A nanobody series against the PhnO protein

The target was the PhnO protein from Actinomycetes: MIRLIALDPSRRADWAELIAAFDGGAVDGSGFDAGEEIDTSEAGFGAYLEHRLGEADTAREPAPGRVHCTDRWIEQDGRLVGFLAIRHALNRFLFDVGGHIGYSVRPDARLRGVATAALAAGVEEARALGIDPVLVTCREDNEGSRRTIEANGGRLDGGGADGRLDGGGESGSDGMRRYWIGAAARPTRPAA

The starting binder was a nanobody (VHH): QVQLVESGGGVVQPGRSLRLSCAASGFFLSYYNMGWYRQAPGKQRELVARIFYNSGSKNYADSVKGRFTISRDNSKNTMYLQMNSLKPEDTAVYYCAAYIYEESFDRALHWGQGTQVTVSS

Folding the sequences together gives this model.
């Protein structure tokens, strides 16, 4: 069973194991950047929780250029297998590259259907936050992500100003595919 | 107005030290990933050092590890690069940058105008 769960203060050891399972690889949706050294001690975990839960707190203004973000762990049969983040709004970068939902699954749990089920759950949570349509992106050469997003009903953005998503477009010139999930017309690209 | 201003560059002999400063105005640098980059003549701009918003952890290019130290002083809204044991190969224009997402390396939110460092005998 694949579930999205809230960050759990009692599960540092599981989180540390999850971080280690990525073995320095990409941890999209985790709140950490590529190449960042992650402190998995008690102090590091406490700081991570404070930071990520703070970004989810809509009573606080986000820092300039940042947005509110809801973090989840992906759990498979009681084991942590990944990260998923839901950004509540799109700035220019998130529209172009990051999307509303970022996620990653640990290499040793990349079974068929894990990412698809996690994304389906993430889309439902995004809708509960009032996000429609949901933007999910991937690089042009990432076939697995393309299949995951398309299995969730992603419609490729053709770049038109009228917000139509009729499947006739191609990825942007920057090598990114931008998919919209949901019936509503997509928003215009945010100003820089 | 959002601005990053580098200072501290100059001409120095090999083996000497310089300290670069990057003063931010119009925003608080503590809310962003910050980095030092350099571009030598005829070469691509390369990362020298960065400090992460989330953890405060630091990365260094292999060519400068053990010689360069990145730091920031949030009370002065300023980032620093301490460059020790300078070599002729360190000659470049040095830039500071602020960015939010790693994937936007070439789309940094803000860049400074650069400061020249020349290491020659």
């Amino acid at each position: 069973m694949i579930r999205l769960i809230a960050l759990d203060p009692s599960r540092r050891a599981d989180w540390a194991e999850l971080i280690a399972a990525f073995d320095g690889g990409a941890v999209d949706g985790s709140g950490f950047d590529a190449g960042e050294e992650i402190d998995t001690s008690e102090a590091g975990f406490g700081a991570y929780l404070e930071h990520r839960l703070g970004e989810a707190d809509t009573a606080r203004e986000p820092a300039p250029g940042r947005v509110h973000c809801t973090d989840r762990w992906i759990e498979q049969d009681g084991r942590l297998v990944g990260f998923l983040a839901i950004r509540h709004a799109l700035n220019r970068f998130l529209f172009d590259v990051g999307g509303h939902i970022g996620y990653s699954v640990r290499p040793d749990a990349r079974l068929r259907g894990v990412a698809t089920a996690a994304l389906a759950a993430g889309v439902e949570e995004a809708r509960a936050l009032g996000i429609d349509p949901v933007l999910v992106t991937c690089r042009e050469d990432n076939e697995g992500s393309r299949r995951t997003i398309e299995a969730n009903g992603g419609r490729l953005d053709g770049g038109g100003a009228d917000g139509r998503l009729d499947g006739g477009g191609e990825s942007g010139s920057d090598g990114m595919r931008r998919y919209w999930i949901g019936a509503a017309a997509r928003p215009t690209r945010p100003a820089a | 107005q959002v601005q990053l201003v580098e200072s501290g560059g100059g001409v120095v002999q090999p083996g000497r030290s310089l300290r670069l400063s990057c003063a931010a105005s119009g925003f608080f640098l503590s809310y962003y990933n910050m980095g030092w980059y350099r571009q030598a003549p005829g070469k691509q701009r390369e990362l020298v050092a960065r400090i992460f918003y989330n953890s405060g952890s630091k990365n260094y290019a292999d060519s400068v590890k053990g010689r360069f130290t990145i730091s920031r002083d949030n009370s002065k809204n300023t980032m620093y690069l301490q460059m020790n044991s300078l070599k002729p190969e360190d000659t470049a224009v040095y830039y500071c940058a602020a960015y939010i997402y790693e994937e936007s390396f070439d789309r940094a939110l803000h860049w400074g105008q650069g400061t020249q460092v020349t290491v020659s005998s």

The site consisted largely of target loops, one running through the acidic Asp33, Glu36 and Glu37 and another from Ala63 to Arg66, with helices contributing His51 and the hydrophobic pair Phe93 and Leu94. The binder met this surface with its three recognition loops, CDR1, CDR2 and CDR3. Residues are numbered sequentially along each chain, not by an antibody scheme. All structures and changes in binding were computed rather than measured. Each step was made on the best design so far, the current lead, and compared with it.

1. The N33Y variant was predicted to lose a great deal of affinity. Binder Asn33, in CDR1, had formed a hydrogen bond with target Asp33, and with tyrosine there the complex could not be modelled reliably. A short amide can donate a hydrogen bond to a nearby carboxylate, whereas the much larger ring probably did not fit. The starting design remained the lead.

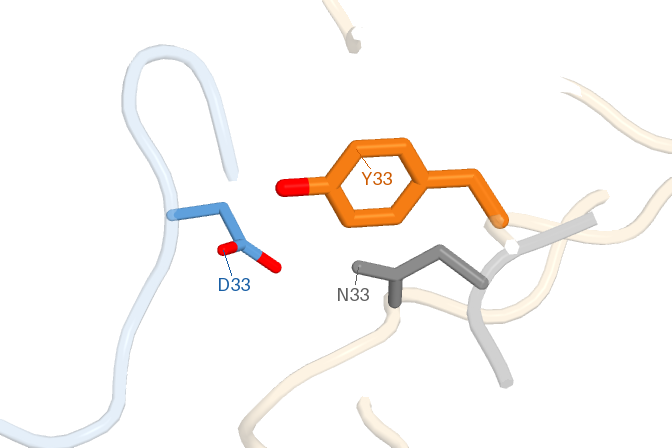
N33Y is shown beside target Asp33, with the old side chain in gray, the new one in orange and the target in blue. In every panel, a dashed line is a polar contact in that particular model; the text counts only contacts that most of the models share.

2. Y101E was annotated as probably giving a worse binder. In CDR3, Tyr101 had rested against target Phe93 and Leu94, while the glutamate variant had no dependable placement. A carboxylate is costly to strip of water and would presumably gain little from these nonpolar neighbours. The substitution was dropped.

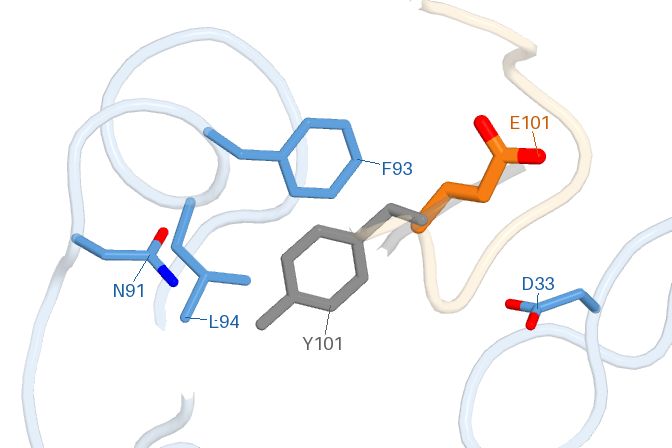
Y101E is shown with target Asp33, Asn91, Phe93 and Leu94.

3. In the computational screen, Y101W was predicted to weaken binding. Tryptophan preserved the aromatic character that tyrosine had offered target Phe93 and Leu94, yet the binding geometry became uncertain. Aromaticity alone seemed insufficient, perhaps because the fused rings were too bulky, and tyrosine stayed.

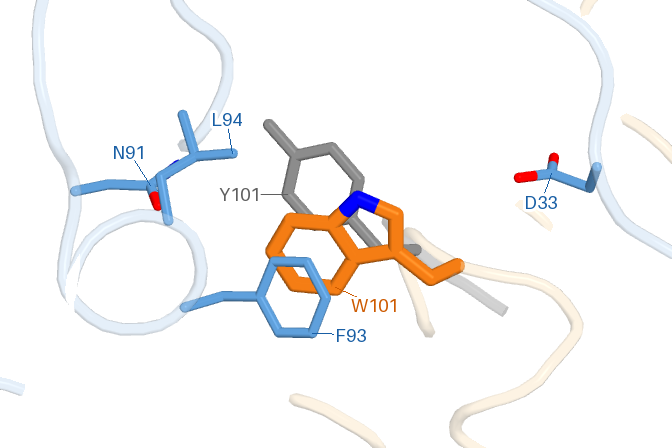
Y101W is laid onto the earlier design's pose, near target Asp33, Asn91, Phe93 and Leu94.

4. S57Y was expected to make the nanobody bind less well. Ser57 of CDR2 had hydrogen-bonded to the backbone of target Glu37, and no trustworthy complex emerged after the change. Tyrosine also carries a hydroxyl, but probably held it too far out to reproduce that close approach. Serine was retained.

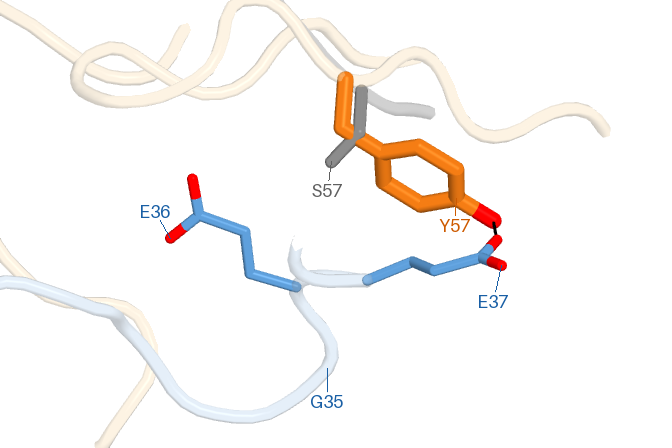
S57Y is shown alongside target Gly35, Glu36 and Glu37.

5. The Y53N variant lost predicted affinity. Tyr53, also in CDR2, had hydrogen-bonded to target His51 and lain against both His51 and Arg66. The variant's contacts could not be assigned with confidence. Asparagine can form hydrogen bonds but lacks the reach and flat surface of the ring, which may explain the loss. The lead was unchanged.

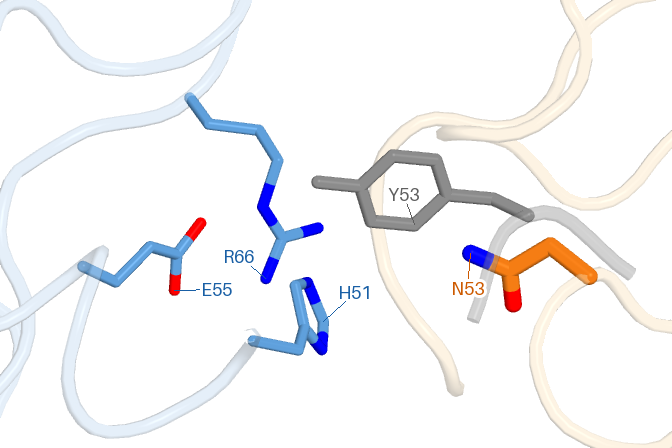
Y53N is shown with target His51, Glu55 and Arg66.

6. Y53E was marked in the predictions as a probable loss in binding. Glutamate might in principle have paired with target Arg66, but no convincing arrangement replaced the tyrosine's contacts with that residue and His51. Together with the asparagine result, this suggested that polarity could not stand in for the ring, and Tyr53 was kept.

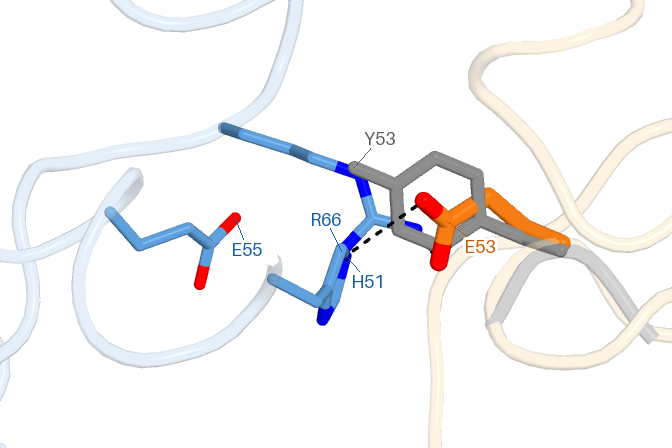
Y53E is shown among target His51, Glu55 and Arg66.

7. In the screen, Y101I was computed to weaken binding. Isoleucine was hydrophobic enough for target Phe93 and Leu94, the partners of Tyr101, but the variant could not be placed securely and was set aside. Since charged, larger and branched replacements had all fared worse, the shape of a single flat ring appeared to matter.

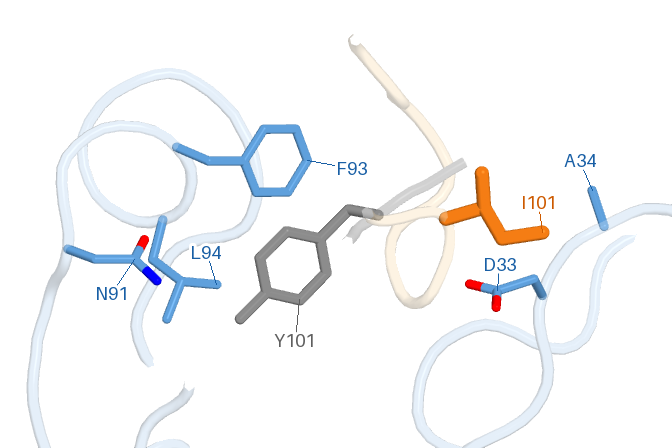
Y101I is laid onto the earlier design's pose, with target Asp33, Ala34, Asn91, Phe93 and Leu94.

8. E102Y made the nanobody a better binder in the modelling. Glu102 of CDR3 had sat against target Asp33, one acid beside another. Tyrosine kept that packing and added a hydrogen bond from its own backbone to Asp33. Removing a negative charge beside the acidic loop plausibly helped, even though binder Arg107 came close to the like-charged target Arg178. This variant became the current lead.

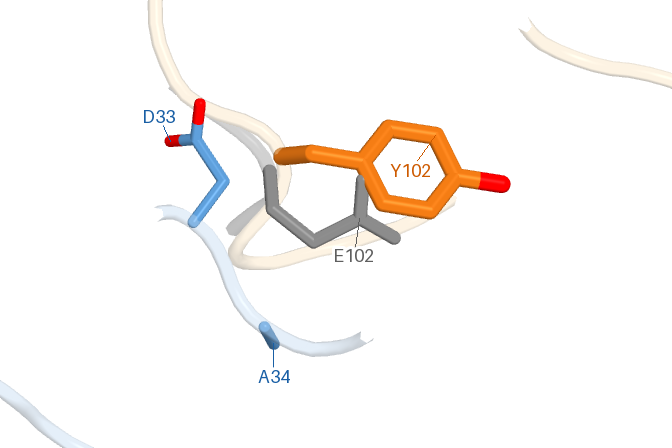
E102Y is shown next to target Asp33 and Ala34.

9. The variant combining Y102N and R107A was predicted to lose affinity sharply. Asn102 still touched target Asp33, but exchanged the hydrogen bond to it for one to the Ala34 backbone. In the same binder loop, Arg107 had contacted target Val97 and formed a salt bridge with Asp174, whereas alanine made no lasting contact. Hydrogen bonds gained by binder Asn54 and Ser57 did not compensate. Losing the ring, the salt bridge or both could have been responsible, and neither substitution was kept.

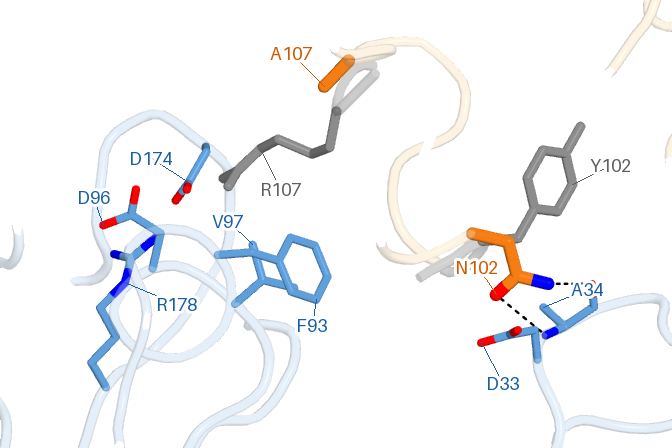
R107A and Y102N are shown with target residues including Asp33, Ala34, Val97, Asp174 and Arg178.

10. I100D with D106S, both in CDR3, was annotated as giving a much worse predicted binder. Ile100 had packed against target Gly65 and Arg66, with a hydrogen bond from its backbone to the latter, while Asp106 had no stable partner. The variant yielded no reliable complex and was discarded. Replacing a packed hydrocarbon with a charge was a plausible cause, though the two changes were not separated.

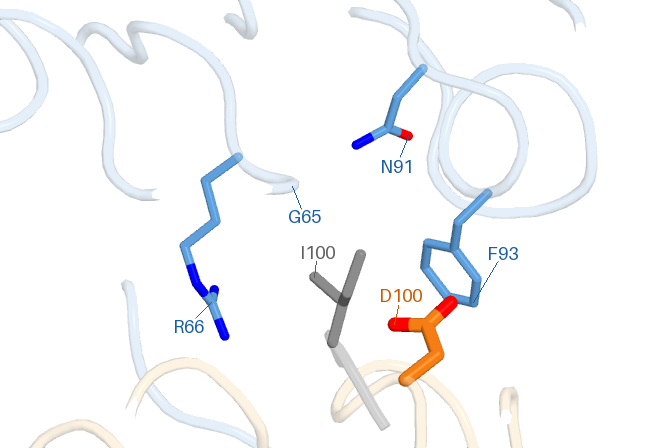
I100D is laid onto the earlier design's pose, beside target Gly65, Arg66, Asn91 and Phe93.

11. In the computational screen, Y31F with D106I was predicted to strengthen binding greatly. In CDR1, Phe31 kept the tyrosine's packing against target Ala63 and Pro64 but lost its backbone hydrogen bond to Arg66. Ile106 just grazed target Phe93, where aspartate had made no steady contact. The whole binder also shifted: its Tyr53 and Ile100 gave up their packing against target Arg66, while its Phe52, Ser55 and Ser57 gained contacts with target Ala34, Glu36 and Glu37, respectively. The local changes hardly explained so large a gain, which may have come from the repositioning or from shedding a negative charge. Neither substitution could be credited alone, and both joined E102Y in the current lead.

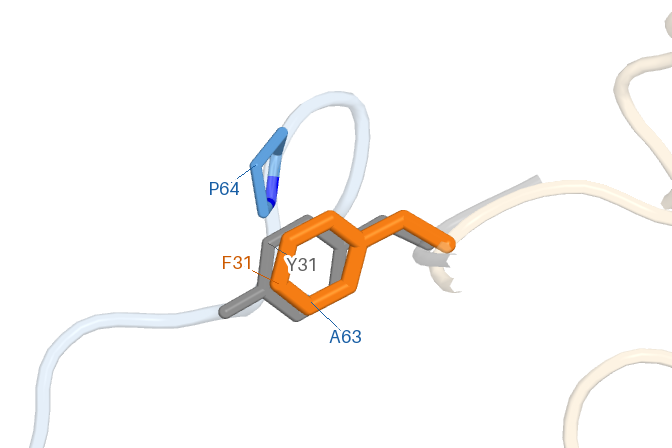
Y31F is shown against target Ala63 and Pro64.

12. Y101D was expected to make the nanobody bind worse. In the shifted complex, Tyr101 lay against target Asp33 and hydrogen-bonded through its backbone to Arg66. Aspartate preserved both contacts but brought its charge close to Asp33, making repulsion a likely cause. Elsewhere, binder Tyr102 gained a hydrogen bond to target Asn91, and binder Phe52 lost contact with Ala34. The lead stood.

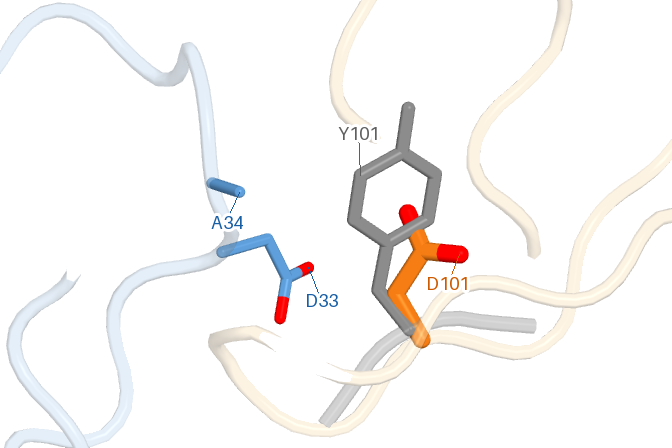
Y101D is shown beside target Asp33 and Ala34.

13. The Y101F variant was predicted to gain affinity. Phenylalanine retained both the packing against target Asp33 and the backbone hydrogen bond to Arg66. The only new feature, binder Arg107 approaching the like-charged target Arg189, did not explain the improvement. Possibly the ring did the useful work and the hydroxyl had carried a desolvation cost. Y101F was added to the current lead.

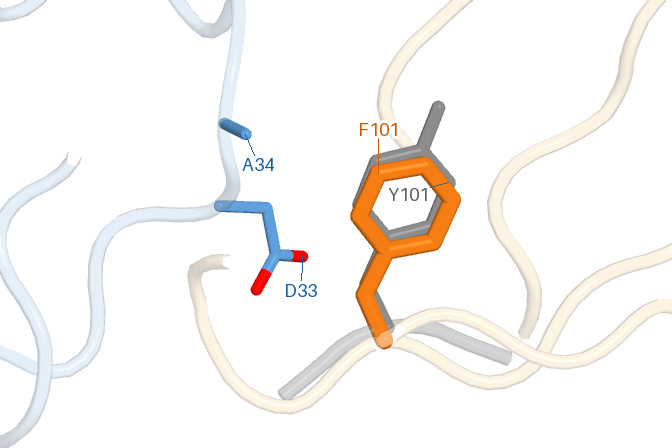
Y101F is shown with target Asp33 and Ala34.

14. Y53F with R107N was annotated as probably weaker in modelled binding. Tyr53 by then only brushed target Asp33, His51 and Arg66, and phenylalanine made no persistent contact. Arg107 had a salt bridge to target Asp96, a main-chain hydrogen bond with Asp166 and packing against Phe93, of which asparagine kept only the last. Binder Phe31, Ile100 and Tyr102 also lost some packing, although Tyr102 gained a hydrogen bond to the target's Gly65 backbone. The missing salt bridge was a reasonable suspect, but it was not tested alone. The pair was not carried forward.

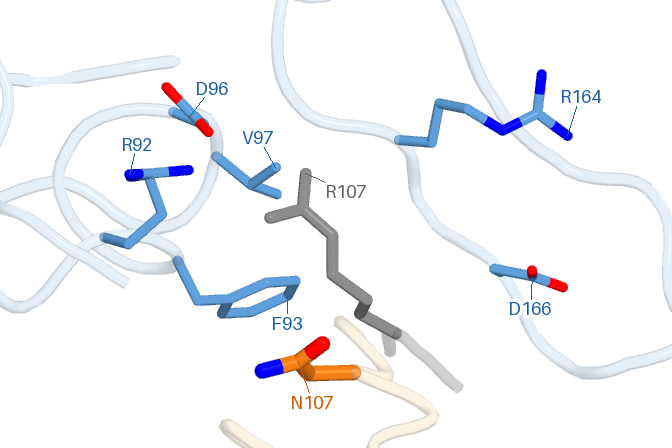
R107N is shown with target residues including Phe93, Asp96, Val97 and Asp166.

15. In the screen, S57R was predicted to weaken binding. Serine had nestled against target Glu37 and hydrogen-bonded to its backbone. Arginine instead formed salt bridges with Glu37 and Asp39, while binder Ser55 lost its packing and backbone hydrogen bond with target Glu36. The new ion pairs apparently did not repay the disturbed fit between the loops. As with tyrosine earlier, a large side chain fared worse here, and serine stayed.

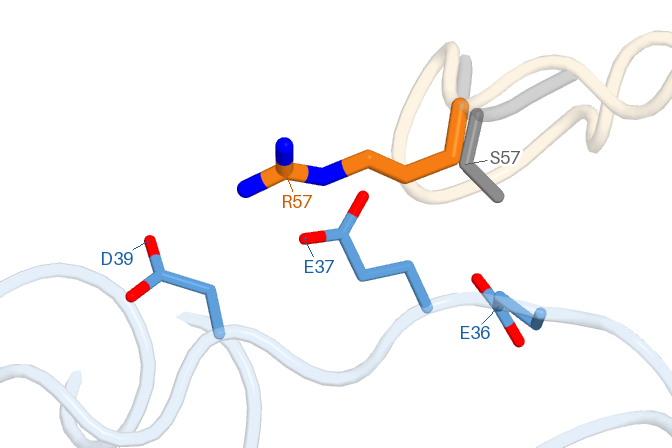
S57R is shown near target Glu36, Glu37 and Asp39.

The best design of the series, from step 13, carried Y31F, Y101F, E102Y and D106I. Its interface was modelled with confidence, and its predicted binding was far better than that of the start.

Its sequence was: QVQLVESGGGVVQPGRSLRLSCAASGFFLSFYNMGWYRQAPGKQRELVARIFYNSGSKNYADSVKGRFTISRDNSKNTMYLQMNSLKPEDTAVYYCAAYIFYESFIRALHWGQGTQVTVSS

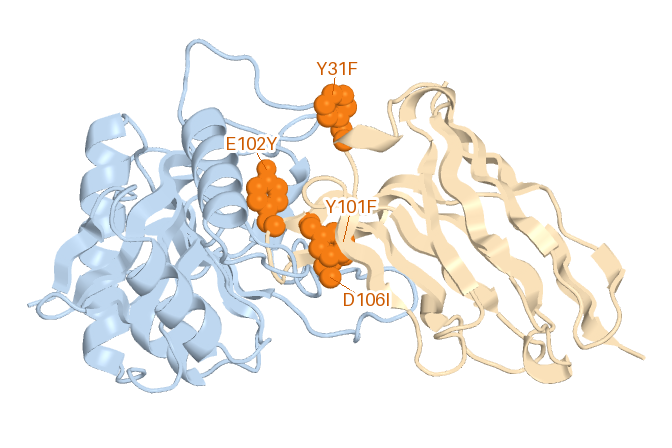
The whole final complex is shown with the target in pale blue, the binder in pale orange and the side chains that differ from the start as orange spheres.

Along the target's acidic loop from Asp33 to Glu37, the predictions favored small polar side chains and uncharged rings. Binder Asn33, Ser55, Ser57 and Asn59 supplied hydrogen bonds, while Phe52 and Phe101 supplied packing. Nearby, binder Asn54 bonded to target His51, and Phe31 covered target Ala63 and Pro64.

Around target Phe93, the favored surface was hydrophobic, comprising binder Ile100, Tyr102 and Phe105, with Arg107 adding a salt bridge to target Asp96. Binder Glu103 paired with target Arg87, and Ser104 bonded to target Asp28 and Arg139. The target loop from Asp166 to Glu170 met binder Tyr37, Arg50, Tyr99, Ile106, Ala108 and Trp111. Many of these positions were never varied, so their roles rested on modelled contacts alone.

Overall, the predictions favored a single aromatic ring at binder positions 101 and 102, tyrosine at 53 and, on the evidence of paired substitutions, phenylalanine at 31, isoleucine at 100 and 106, and arginine at 107. They disfavored acidic side chains at 53, 101 and 102, and bulk at 33 or 57, even where the larger residue offered new salt bridges.